An arginine on one of the target's helices sits amid a strongly basic patch, with more arginines and a lysine nearby and a methionine and an alanine offering nonpolar surface between them. The target is a putative thioesterase domain-containing protein from Zetaproteobacteria, and the binder is a 73-residue helical miniprotein. All structures and binding outcomes here are computer predictions, not measurements.

Target sequence: MQTYLHEHIPITAHFGIEVVSFQNSEIRLRAPLAANINHRDTAFGGSISSIGIMAGWSIIHFTLTRLGLASRIVIQHSSTSYTAPGDADFDAVATLPDAQQWERFCAMIKRKGRARITLPSTIIIGDRVIAKHEGVFVAILNDRL

Starting binder sequence: NSLEEEIKARIKILYKKIKKENPGLTQEELADKILDEMEDEYFDEDDDFLDEEDEKLFMIIFDLVKEYVKENQ

The two are predicted to dock like this:
């Protein structure tokens, strides 16, 4: 998973993004502060929003691929609310939506070749929330291309 | 509302027909066949599903089909 991200989305390697875990319908990514520091010794807001996007993107991409619904994932809308400064290495956590929402999303991809889903991700240091991200993602089934 | 009631009534008709013609289908298989018919009736053959209102209509139909099949199997 981490190698796939770095090879296919090279900026993730420059940010130093790691896959900490992917289990129980949850993905956790981590970025080092050192590679993503601003001029005031805190995390760059662009890096925070980027790892938030990547958490949402990654959980959709790897889950759909595993289900045989491999798709091109693009972001249609992204928002990040910054609630505290990032003063250490930071994680982004995304979780699949409830089973009904996920089933509808997958069914639309399978039957119509594309679907839209809104996913939140949370950016944290330890147990402290430093930002919240929301992404509207569009999945386009690869065999429709 | 009246659109939702129309959809429910159509699902009931299709359920009876398809189940009679295909005894022994699973809930998922039966729902898929009902959805095939509903999609032909409620959507154009345009494979580009770009309209947000069509997405919402699909979600309504999908939920109602799944709900009906679960409650009547």
């Amino acid at each position: 998973m981490q190698t796939y991200l770095h090879e296919h989305i090279p900026i993730t390697a420059h940010f130093g993004i790691e896959v900490v875990s992917f289990q129980n319908s949850e993905i956790r990514l981590r970025a080092p502060l050192a590679a993503n520091i601003n001029h005031r010794d805190t995390a760059f807001g662009g890096s925070i929003s980027s790892i938030g996007i990547m958490a949402g993107w990654s959980i959709i991409h790897f889950t759909l691929t595993r289900l045989g619904l491999a798709s091109r994932i693009v972001i249609q809308h992204s928002s990040t609310s910054y609630t505290a400064p990032g003063d250490a290495d930071f994680d982004a956590v995304a979780t699949l939506p409830d089973a009904q929402q996920w089933e509808r999303f997958c069914a639309m991809i399978k039957r119509k070749g594309r679907a839209r889903i809104t996913l939140p991700s949370t950016i944290i240091i330890g147990d402290r929330v430093i930002a919240k991200h929301e992404g509207v993602f569009v999945a386009i089934l690869n065999d429709r291309l | 509302n009246s659109l939702e009631e129309e959809i429910k009534a159509r699902i009931k008709i299709l359920y009876k027909k398809i189940k009679k013609e295909n005894p022994g289908l699973t809930q998922e298989e039966l729902a898929d066949k009902i959805l095939d018919e509903m999609e032909d009736e409620y959507f154009d053959e345009d494979d580009d599903f770009l309209d947000e209102e069509d997405e919402k209509l699909f979600m309504i139909i999908f939920d109602l089909v799944k709900e009906y099949v679960k409650e009547n199997q």

That arginine is the target's R111, ringed at the start by D32, L35, D36 and E39 from binder helix 2. Binder helix 3 lies along target residues E103, R104, A107 and M108 and reaches R116 on a strand. Mutations are always in the binder, and the starting design is the first running best.

## Trial 1: E39D

E39 packs against the target's R111 and K112 and forms a salt bridge with R111. Shortening it to aspartate leaves predicted binding essentially unchanged, and the mutation is not kept. D39 loses the packing but pairs with both basic residues, while binder F43 picks up contact with K112. The retained charge probably makes this an even trade.

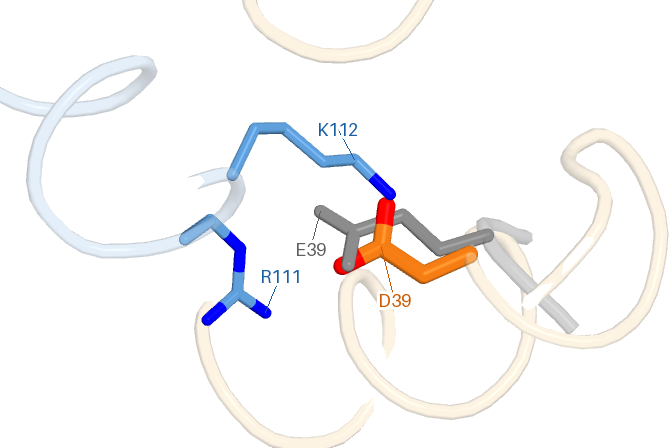
E39D beside R111 and K112, with the old side chain gray, the new one orange and target residues blue. Here and below, any dashes link polar atoms that lie close in one sampled model; the discussion ignores those that don't recur across predictions.

## Trial 2: F62H

F62, on helix 3, rests on the target's E103, R104 and A107. With histidine there, computed binding goes down. The complex cannot be modelled reliably, but a smaller, more polar ring plausibly covers alanine and the neighboring side-chain stems less well.

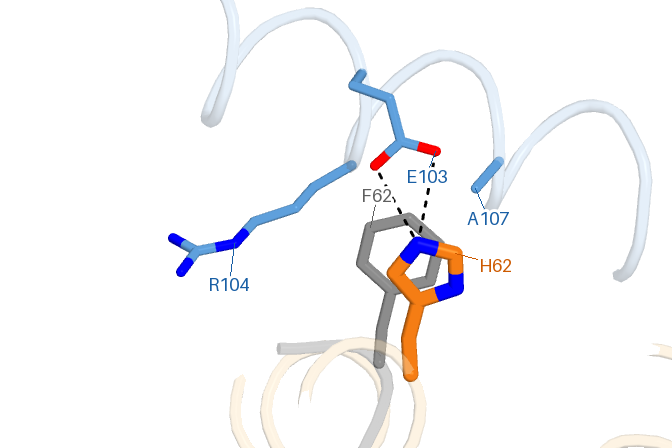
F62H with target residues E103, R104 and A107.

## Trial 3: F62M

Methionine now replaces the same ring over E103, R104 and A107. This is expected to reduce affinity sharply, and again no dependable structure emerges. Methionine is hydrophobic but flexible, so the position seems to need a broad, flat face as well.

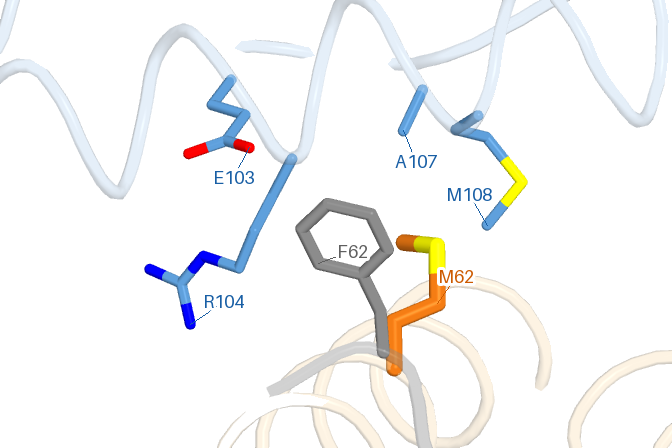
F62M with target residues E103, R104, A107 and M108.

## Trial 4: E39S+E55N

E39 pairs with the target's R111, while E55, on helix 3, lies against M108 and pairs with R116. The double mutation is predicted to destabilize the complex greatly. Its geometry is uncertain. Removing acids that face a basic surface is a likely cause, though neither mutation can be singled out.

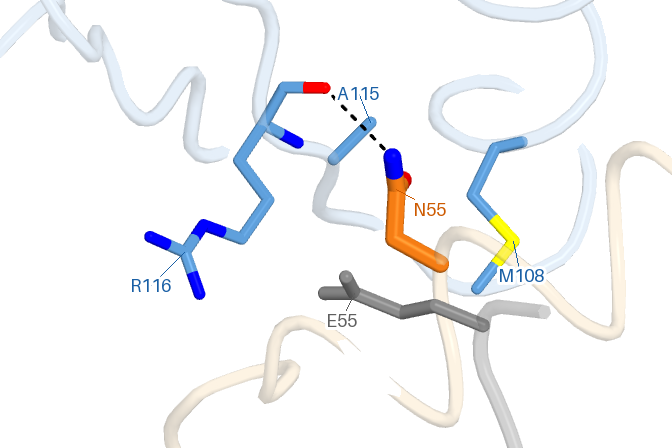
E55N with target residues M108, A115 and R116.

## Trial 5: L50V+E52P

L50, in the loop before helix 3, grazes the target's R114, and E52, early in that helix, grazes R116. Predicted binding is reduced. With no trustworthy placement of the binder and such faint original contacts, the interface offers little explanation.

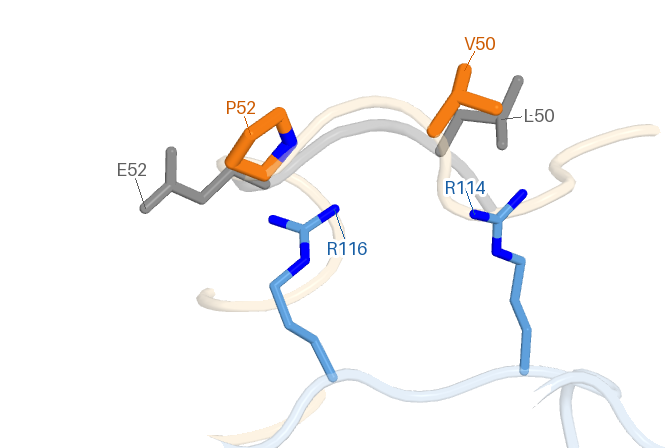
L50V and E52P with target residues R114 and R116.

## Trial 6: L35V+E55R

L35 leans on the target's R111, and E55 contacts M108 and R116. Computed binding goes down steeply, leaving the binder's position in doubt. An arginine at 55 could repel R116, while valine has less reach than leucine and suits helices less well. Either or both may be responsible.

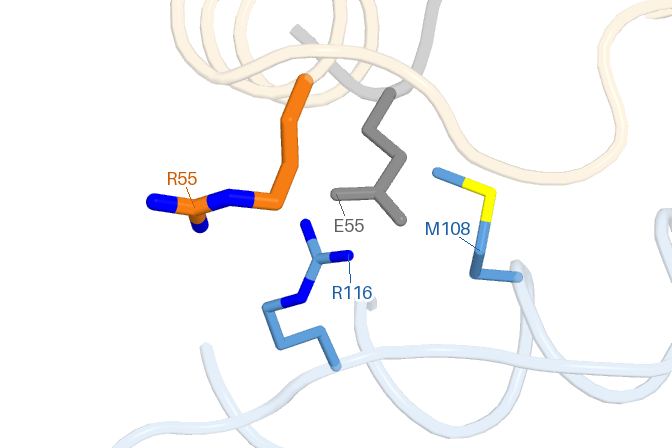
E55R with target residues M108 and R116.

## Trial 7: F58I

F58, on helix 3, sits against the target's A107, M108 and R111. Isoleucine here is expected to reduce affinity greatly. No reliable complex is available to inspect, but a compact, branched side chain probably cannot span what the ring covers.

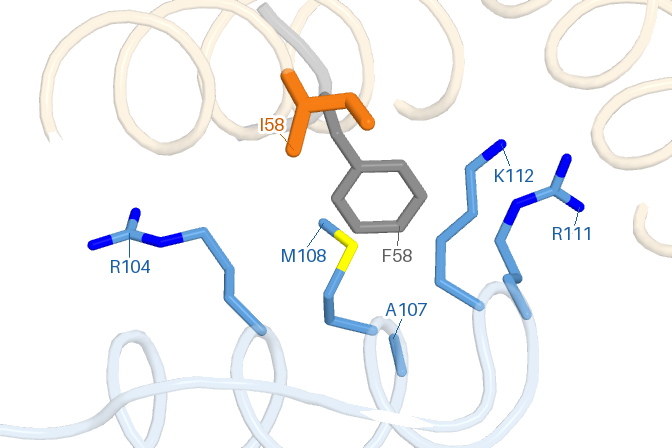
F58I with target residues R104, A107, M108, R111 and K112.

## Trial 8: M59Y

M59, next along helix 3, packs against the target's R104 and M108. With tyrosine, predicted binding is improved, and this becomes the running best. Y59 keeps the same partners, and binder L50 gains contact with A115. Aromatic rings pair well with both arginine and methionine, which may explain the gain.

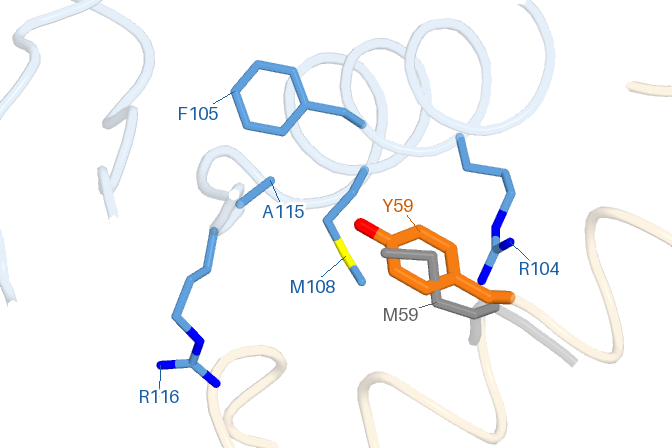
M59Y with target residues R104, F105, M108, A115 and R116.

## Trial 9: E52P

In the running best, E52 has no consistent contact with the target. Proline here is predicted to stabilize the complex and is carried forward. P52 only brushes R116, and binder E39 loses its packing on R111, so contacts do not explain the gain. Proline may instead stiffen the start of helix 3. This casts suspicion on L50V in trial 5, although that design lacked Y59.

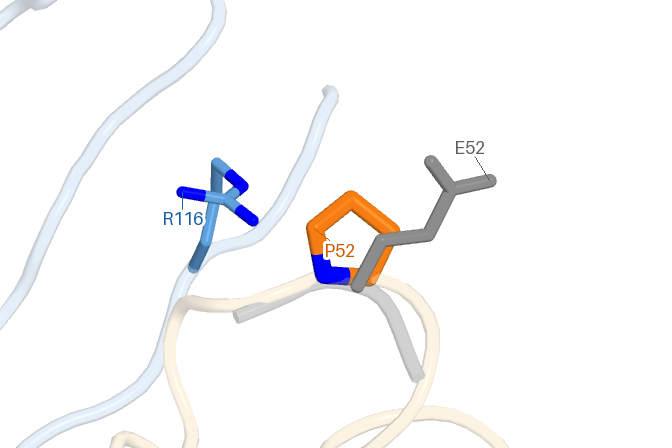
E52P with target residue R116.

## Trial 10: L35M+F49P

L35 lies against the target's R111, and the loop residue F49 against M108 and K112. Together these mutations are expected to enhance affinity, and both join the running best. M35 stays on R111, while P49 touches K112 and R114. Proline may shape the loop to fit the target's strand, but the credit cannot be divided between the mutations.

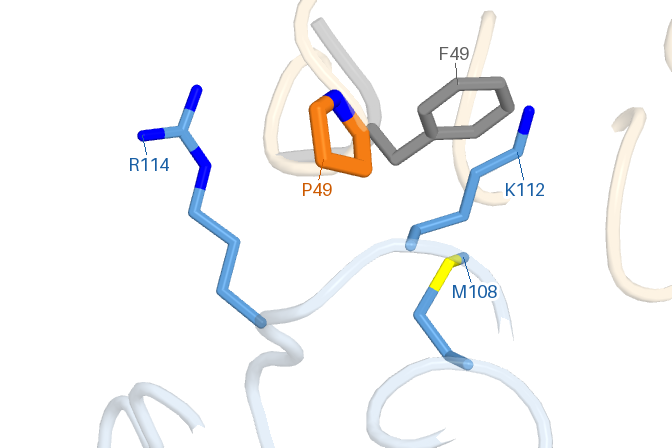
F49P with target residues M108, K112 and R114.

## Trial 11: F62Y

Tyrosine adds a hydroxyl to the ring that rests on the target's E103, R104 and A107. Predicted binding is about the same, so F62 stays. Y62 preserves the packing and hydrogen-bonds to E103, perhaps only replacing a bond to water. Set beside histidine and methionine, this suggests that the six-membered aromatic ring is what matters.

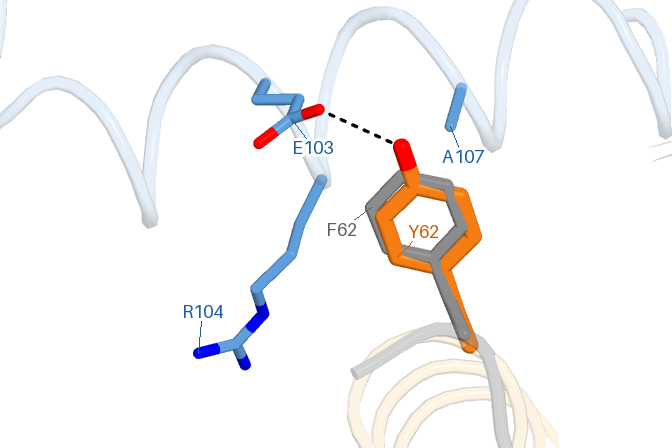
F62Y with target residues E103, R104 and A107.

## Trial 12: D36E+E39I

D36 forms a salt bridge with the target's R111, and in the running best E39 packs and pairs with both R111 and K112. Computed binding goes down markedly. E36 scarcely reaches R111, I39 merely packs against it, and binder M35 loses its contact there. The loss of charge pairing is the likely cause, and E36 shows that keeping an acid need not keep its salt bridge.

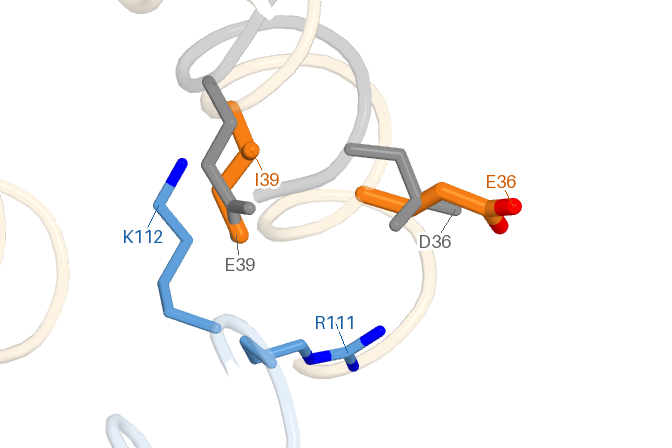
D36E and E39I with target residues R111 and K112.

## Trial 13: L50F

L50 now nestles among the target's R114, A115, R116 and V138, with a backbone hydrogen bond to R116. Phenylalanine is predicted to destabilize the complex severely. F50 touches the same residues, but the hydrogen bond disappears and binder E39 stops packing on K112. The bulkier ring may prop the loop away from the strand.

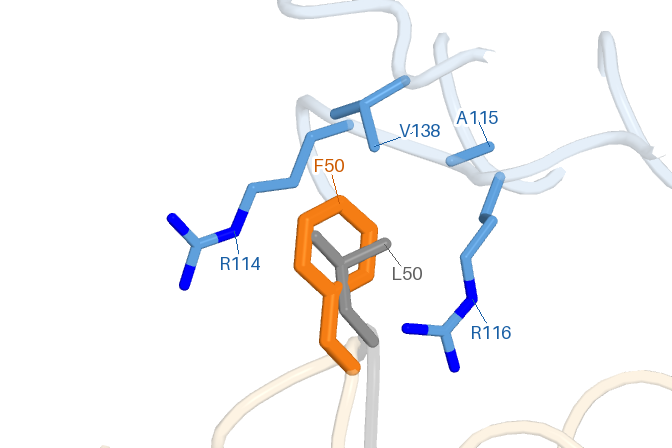
L50F with target residues R114, A115, R116 and V138.

## Trial 14: E39M

Methionine offers similar reach to E39 without the charge that pairs with the target's R111 and K112. Predicted binding is reduced. M39 retains only packing on K112, and binder D48 loses its salt bridge to R114. Length apparently cannot stand in for charge.

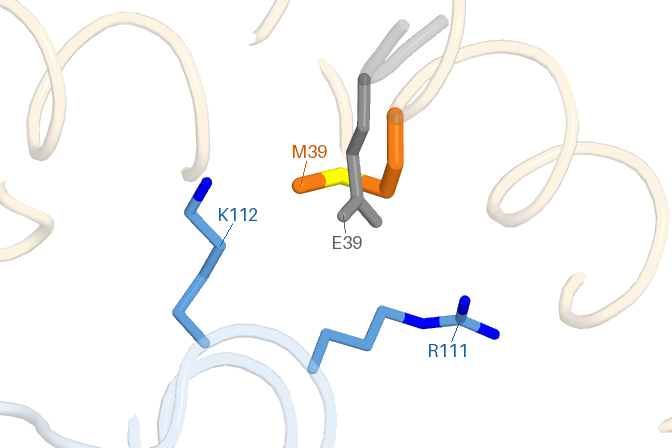
E39M with target residues R111 and K112.

## Trial 15: E39L+F43M

E39 engages the target's R111 and K112, while the loop residue F43 just skims K112. The pair is expected to reduce affinity. L39 makes only glancing contact with R111, and M43 has no lasting partner. The missing acid could account for this, though F43M is not tested alone.

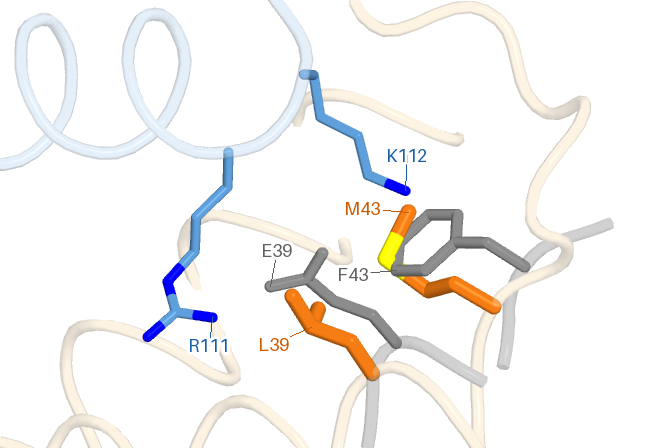
E39L and F43M with target residues R111 and K112.

## Trial 16: I11T

I11 lies in helix 1 and makes no regular contact with the target. Computed binding holds roughly level with threonine, and the mutation is not adopted. T11 also stays clear of the target, which probably explains the indifference.

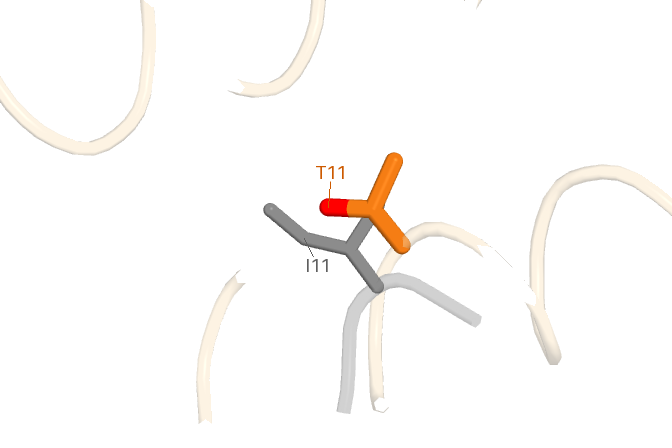
I11T, with no target residue close enough to draw.

## Trial 17: E39I

Isoleucine again replaces the acid paired with the target's R111 and K112, this time with D36 intact. Computed binding goes down. I39 brushes both residues but cannot form salt bridges. The drop is smaller than in trial 12, suggesting that D36E adds a penalty there.

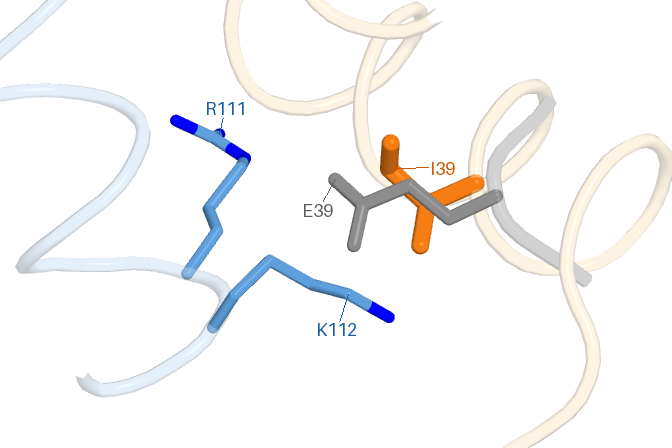
E39I with target residues R111 and K112.

## Trial 18: F58M

In the running best, F58 spans the target's A107, M108, R111 and K112. With methionine, predicted binding is greatly reduced. M58 loses A107 and R111, and binder E39 no longer packs on K112. As with isoleucine, a nonaromatic side chain seems unable to fill this space.

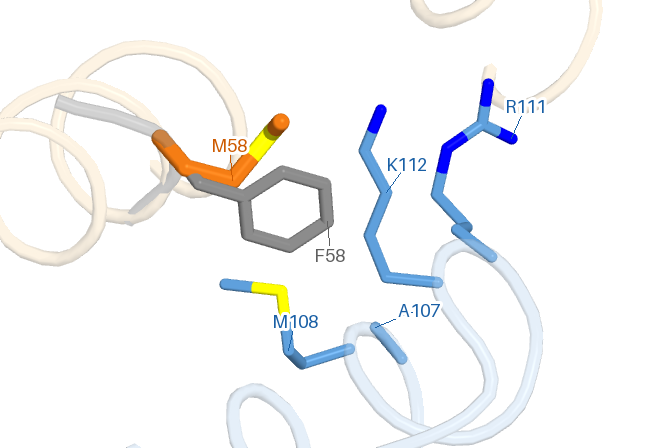
F58M with target residues A107, M108, R111 and K112.

## Trial 19: K16A+N22D

K16 in helix 1 and N22 in the following loop have no persistent contact with the target. Predicted binding is practically unchanged, and the running best stands. Neither new residue engages the target, so extra negative charge seems to offer little away from the interface.

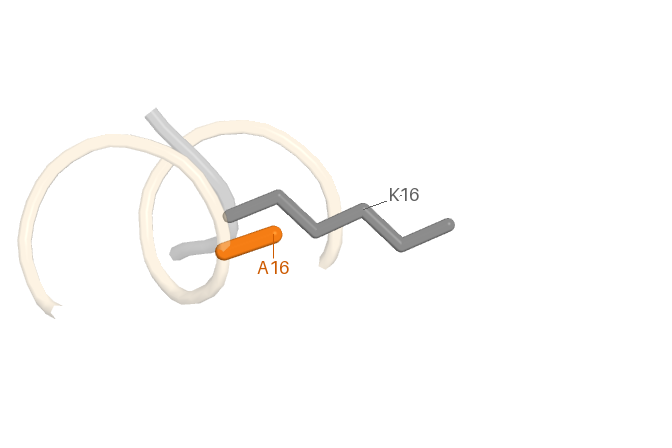
K16A, with no target residue close enough to draw.

## What the target wants from a binder

The overall best design comes from trial 10 and carries L35M+F49P+E52P+M59Y. Its interface is modelled with confidence, and its predicted binding is far better than that of the starting design.

Final binder sequence: NSLEEEIKARIKILYKKIKKENPGLTQEELADKIMDEMEDEYFDEDDDPLDPEDEKLFYIIFDLVKEYVKENQ

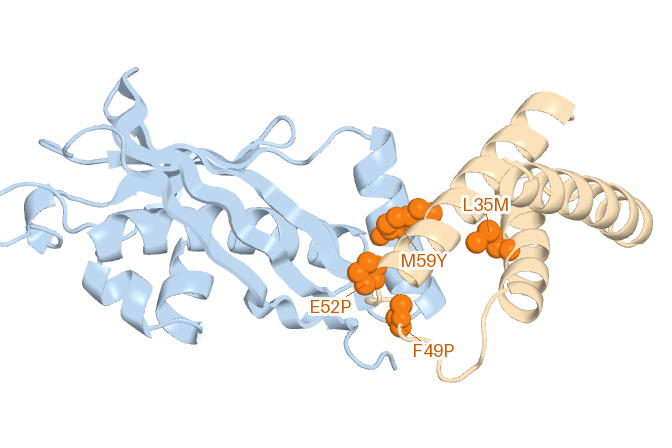
The final complex, with the target pale blue, the binder pale orange and side chains that differ from the start as orange spheres.

The predictions favor an aromatic core on binder helix 3: F58 over the target's A107, M108, R111 and K112, Y59 on R104 and M108, and phenylalanine or tyrosine at 62 over E103, R104 and A107. Isoleucine or methionine at 58, and histidine or methionine at 62, are best avoided.

Around that core they favor matched charges. Binder D32, D36 and E39 surround R111, with E39 also reaching K112. Position 39 tolerates aspartate, but every design with a neutral residue there has lower predicted binding. Lengthening D36 and replacing E55, the partner of R116, also look unfavorable, though these are tested only alongside other mutations. Binder D48, D63 and K66 pair with R114, R104 and E103 respectively, but these pairs, like that of D32, go untested.

Finally, the predictions favor a loop fitted closely to the target's strand, with leucine rather than a bulky ring at 50 and proline at 52. P49 and M35 are favored as a pair.